The target is ornithine cyclodeaminase, a bacterial enzyme that converts ornithine to proline.

Target sequence: MFHLTADDFWQLLPLEDAVEALRAFHEAPANPVVGRHLLQQPDGPGTFASLSAWSDTYIAVKLIGAFPGNPSLPAPLAAGQGLVALLDGKTGVPLMTCDAAALTHCKTAADSALGVDLLARRDSETLLIVGAGGLAEHFIRAISAMRPNLRRIWIWNRTEERAGALVERLRGHAIPCMVAADLGSALAEADIVSSLTMSEVPLVRGQLLQPGAHVDLVGSYQPQMREADDAVLMRAGRLFLDTRLNCEASGDVCQPLADGILRREQIEADLFDLCSGKHGGRASDADITVYKNVGGGHLDLAVAAEVYRRAMRG

Starting minibinder, 68 residues: DDEDLDDIDDDDPELIEAIAELAAKGMRAGEIKDPRKRKKVIAHLFVAHLDRGDDESFEMLGELNKLL

The target's site includes strands bearing nonpolar residues (L38, A49, L51, I64, A66), the basic side chains of R36, K62 and K107, and loops and helices that contribute E200, P223, N246 and E248. The binder meets it with three helices and an N-terminal loop that pairs with a target strand, backbone to backbone.

All structures and binding outcomes here are computed predictions, not measurements. Each design is made from, and compared with, the best one so far, called the baseline.

## Design 1: L61F

L61F, in the binder's third helix, has a roughly neutral influence on predicted binding. Leucine rests against target A66, and phenylalanine does the same, so the larger ring seems to find nothing extra to hold. The starting design remains the baseline.

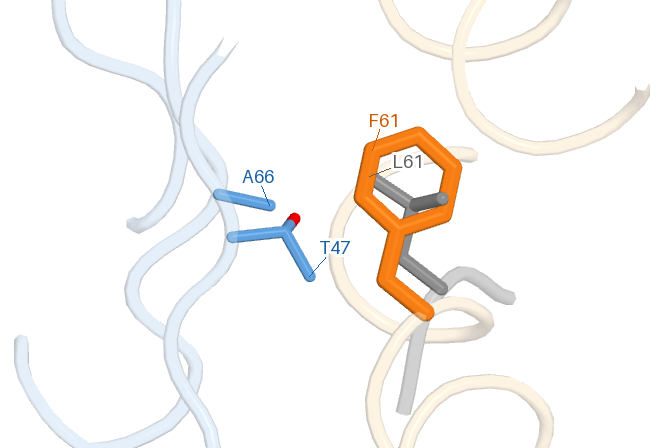
L61F near target T47 and A66, with the old side chain gray, the new one orange and target residues blue. In every panel, a dashed line is a polar contact in that particular model; the text counts only contacts that most of the models share.

## Design 2: L22P

Carrying L22P, the binder is expected to bind the target less readily. Leucine in helix 1 lies against target P223, whereas the proline variant cannot be placed reliably. Proline lacks the backbone NH that a helix uses for hydrogen bonding and may distort this one. Leucine stays.

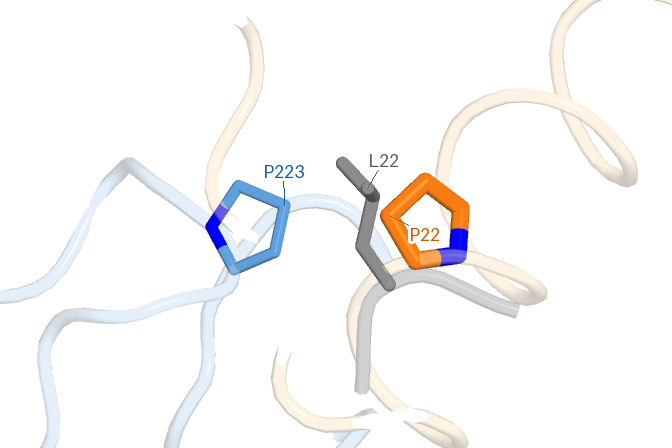
L22P beside target P223.

## Design 3: V47K

After V47K, the predicted affinity is much lower. Valine in helix 2 sits against target R36. The lysine variant has no dependable modeled position, but a long, positive side chain beside an arginine plausibly brings both crowding and repulsion. The edit is dropped.

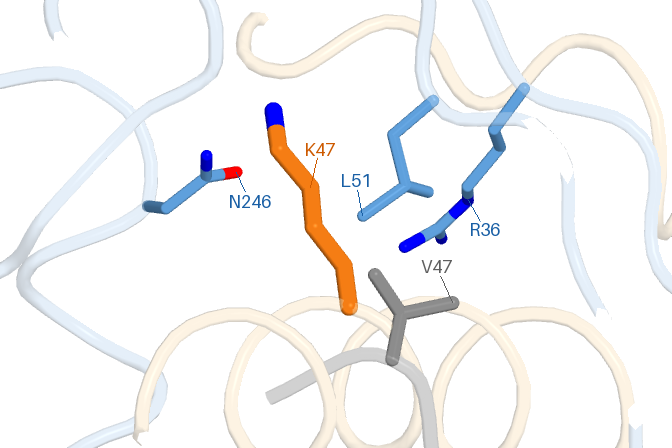
V47K with target R36, L51 and N246.

## Design 4: D6N and D7V

With D6N and D7V in place, predicted binding rises. In the binder's N-terminal loop, N6 keeps the contact with target H37 and the backbone pairing with target L38, though a backbone hydrogen bond to H37 disappears. Position 7 only grazes target R36 and H37, before and after.

Removing negative charges from this very acidic loop may reduce its internal repulsion, but the contacts do not explain the gain, and neither edit can be credited alone. Both enter the baseline.

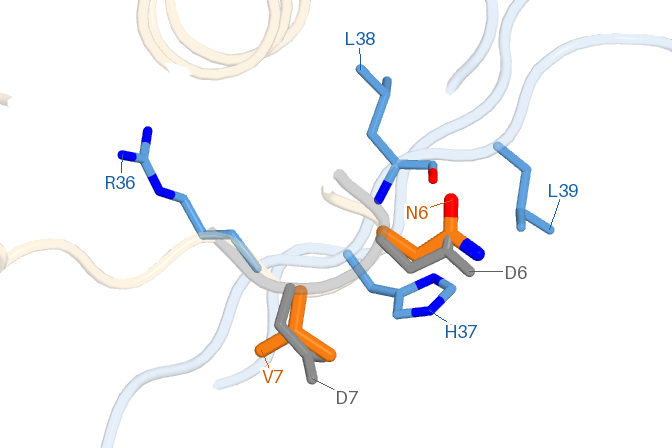
D6N and D7V along target R36, H37, L38 and L39.

## Design 5: R28D

When R28D is introduced, the modeled complex is far weaker. Arginine, in the loop after helix 1, forms a salt bridge with target E200; aspartate holds no lasting contact. Elsewhere, binder V7 gains contact with target H37, and binder D51 loses its hydrogen bond to the backbone of target G296. The likely cost is replacing an attractive charge with one that E200 repels. Arginine is retained.

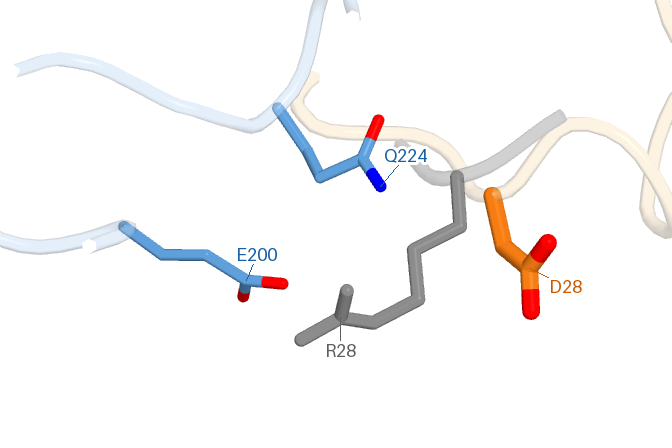
R28D near target E200 and Q224.

## Design 6: L50G

Predicted binding deteriorates after L50G. Leucine in helix 2 covers target I64 and G65, while glycine scarcely reaches I64. Other contacts shift both ways: binder F46 gains target A49, for example, and binder H44 loses its hydrogen bond to target R36. Glycine probably leaves nonpolar surface uncovered and loosens the helix. The baseline stands.

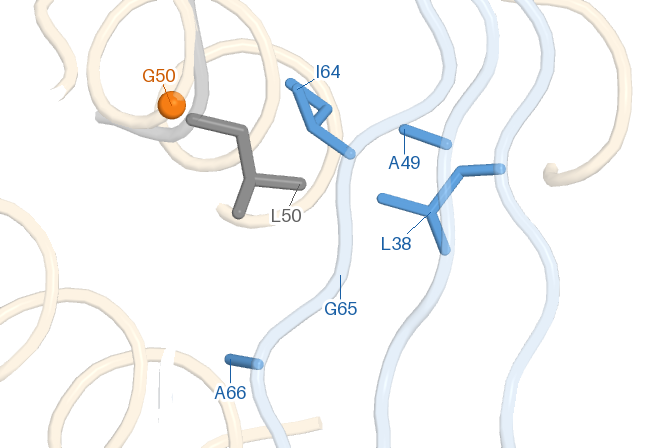
L50G among target L38, A49, I64, G65 and A66.

## Design 7: V47K and L50E

Together, V47K and L50E in helix 2 strongly disfavor predicted binding. In the baseline, valine touches target R36, L38 and L51, and leucine touches target I64 and G65. The variant yields no trustworthy arrangement, perhaps because burying charges on this largely nonpolar surface is costly. V47K is already very damaging alone, so the share due to L50E is unknown. Neither is kept.

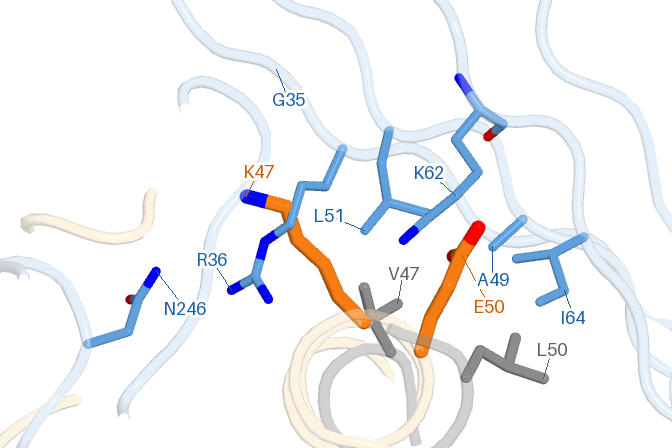
V47K and L50E laid onto the baseline's pose, near target R36, A49, L51, K62 and I64.

## Design 8: I8Y

Bearing I8Y, the binder is predicted to engage the target less readily. Isoleucine in the N-terminal loop lies against target R36 and pairs with its backbone; tyrosine merely brushes it. Binder N6 also loses its backbone pairing with target L38, although binder L5 picks up target Q40. The bulky ring may pry the loop off the strand. Isoleucine stays.

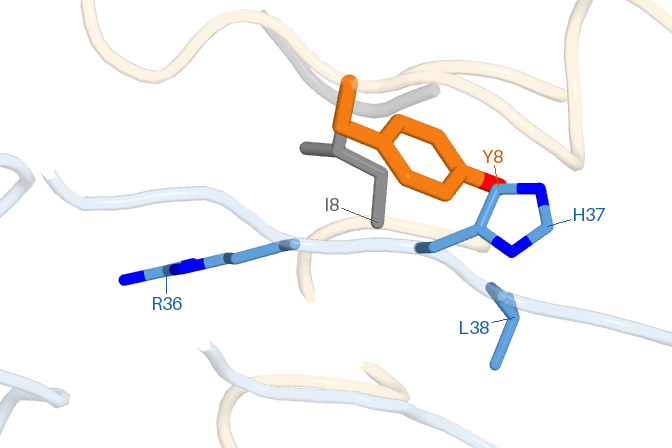
I8Y beside target R36, H37 and L38.

## Design 9: L50R

After L50R, the computed affinity is far lower. Leucine's fit against target I64 and G65 gives way to a complex too uncertain to read contacts from. Taken with L50G, this suggests that binder position 50 needs nonpolar bulk, which neither glycine nor a long, charged side chain suitably supplies. The baseline is unchanged.

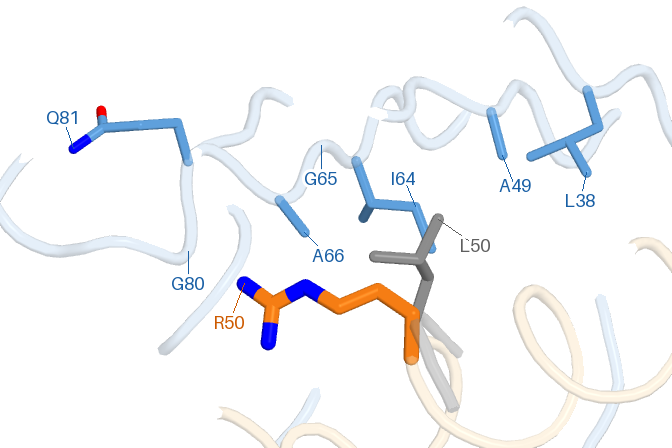
L50R with target L38, A49, I64, G65 and A66.

## Design 10: H44Q and D51K

With H44Q and D51K in helix 2, predicted binding falls. Glutamine preserves histidine's hydrogen bond to target R36, while its packing moves from target N246 to A249. Lysine still touches target L51 but gives up aspartate's salt bridges to target K62 and K107, and it hydrogen bonds to the backbone of target G295 instead of G296.

A positive charge beside those lysines is the likelier culprit, although the edits are not tested separately. Both are discarded.

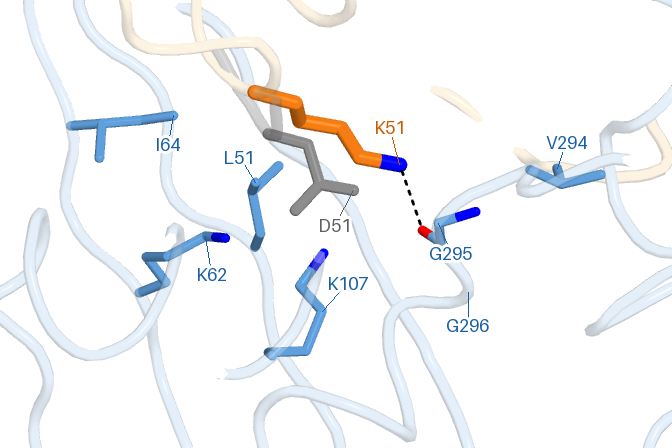
D51K among target L51, K62, K107, G295 and G296.

## Design 11: A20R

When A20R is introduced, the modeled complex is tighter. Alanine in helix 1 hardly reaches target A258, whereas arginine extends to form a salt bridge with target E248. That attraction appears to outweigh the nearby positive charge of target R264 and the loss of packing by binder I19 and A23 on target C254 and Q255, respectively. New backbone hydrogen bonds from binder D51 and R52 may also contribute. This design becomes the baseline.

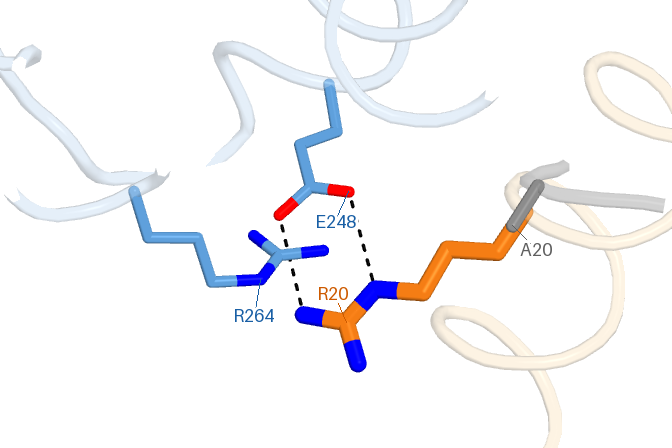
A20R near target E248 and R264.

## Design 12: A48Q

Predicted binding remains comparable after A48Q. Alanine in helix 2 only skims target R36 and Y221; glutamine hydrogen bonds to target R36 and N246. Meanwhile, binder N6, R52 and N65 lose packing on target L38, Y221 and T47, respectively. Those losses, or the cost of stripping water from an amide, may cancel the new bonds. The baseline keeps alanine.

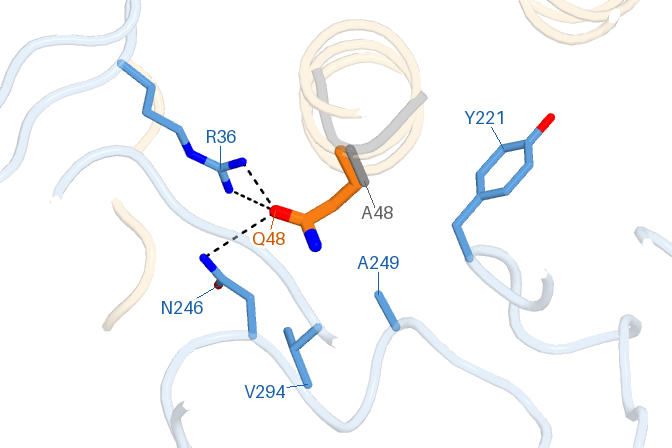
A48Q with target R36, Y221 and N246.

## Design 13: R20W

R20W in helix 1 disfavors binding in the prediction. Tryptophan leans on target L257, and binder I19 and A23 regain their earlier packing, but the salt bridge to target E248 is gone, as are the backbone hydrogen bonds that arrived with A20R. Charge pairing seems to be worth more here than a broad nonpolar face. Arginine stays.

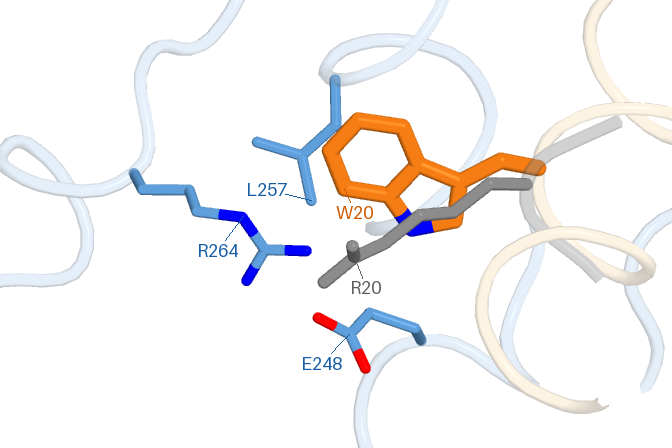
R20W near target E248, L257 and R264.

## Design 14: F46I

Given F46I, the binder is expected to bind the target more readily. Both side chains reach from helix 2 to target L38 and T47, so the direct contacts do not explain the difference. The smaller isoleucine may let the binder settle differently: binder L50 gains target A66 and binder L64 gains target Q222, though other contacts lapse, including binder V47 with target L51. The edit is carried forward.

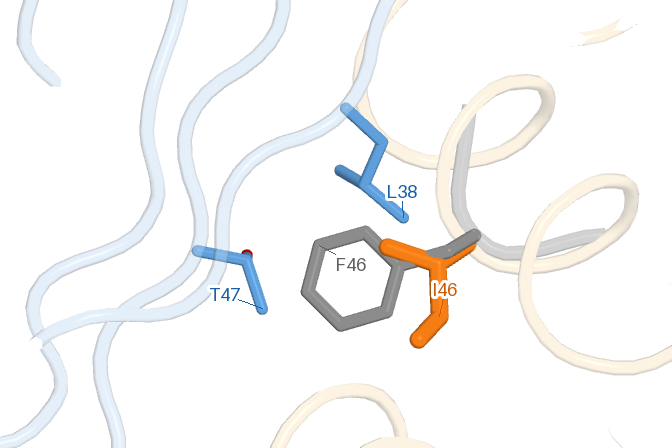
F46I against target L38 and T47.

## Design 15: L61A

After L61A, the predicted affinity is higher. Leucine in helix 3 rests on target A66, while alanine makes only glancing contact with target T47 and A66. The gains appear in the N-terminal loop, where binder I8, D9 and D11 add contacts with target L38, R36 and L245, respectively, although binder D10 loses packing on target N246.

Since phenylalanine is neutral on the starting design, bulk at position 61 seems to add little, and trimming it may let the binder seat better. The edit joins the baseline.

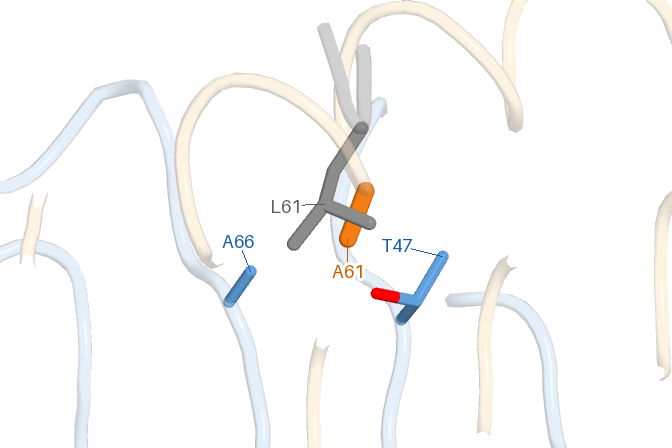
L61A near target T47 and A66.

## The resulting binder

Design 15 is the best overall, carrying D6N, D7V, A20R, F46I and L61A. Its predicted binding is far better than that of the start, and its interface is modeled with confidence.

Final sequence: DDEDLNVIDDDDPELIEAIRELAAKGMRAGEIKDPRKRKKVIAHLIVAHLDRGDDESFEMAGELNKLL

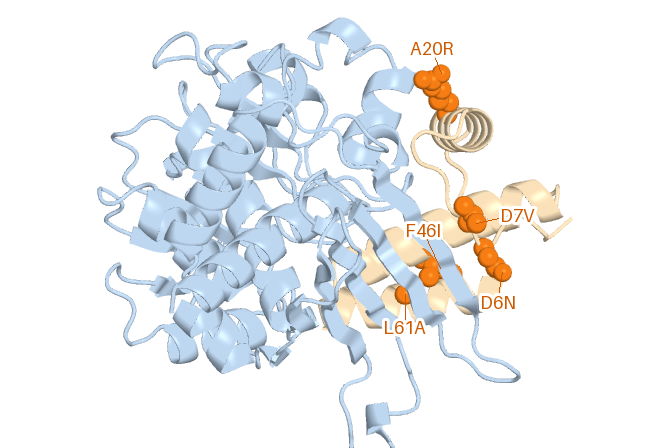
The whole final complex, with the target pale blue, the binder pale orange and side chains that differ from the start as orange spheres.

## What this target wants

The predictions favor a binder whose second helix lays medium-sized nonpolar side chains, I46, V47 and L50, on the target's strands. Around that patch they favor complementary charges: binder R20 with target E248, binder R28 with target E200 and, less certainly, binder D51 with target K62 and K107. They also favor an N-terminal loop whose positions 6 and 8 pair with the backbone of target L38 and R36, with N6 and V7 together and isoleucine at 8. At binder position 61, the small alanine fares best.

The predictions argue against lysine at binder position 47, arginine or glycine at 50, proline at 22, an acid at 28, and large aromatic rings in place of I8 or R20. They do not reward added hydrogen bonds automatically, as A48Q shows, so each edit is best judged across the whole interface.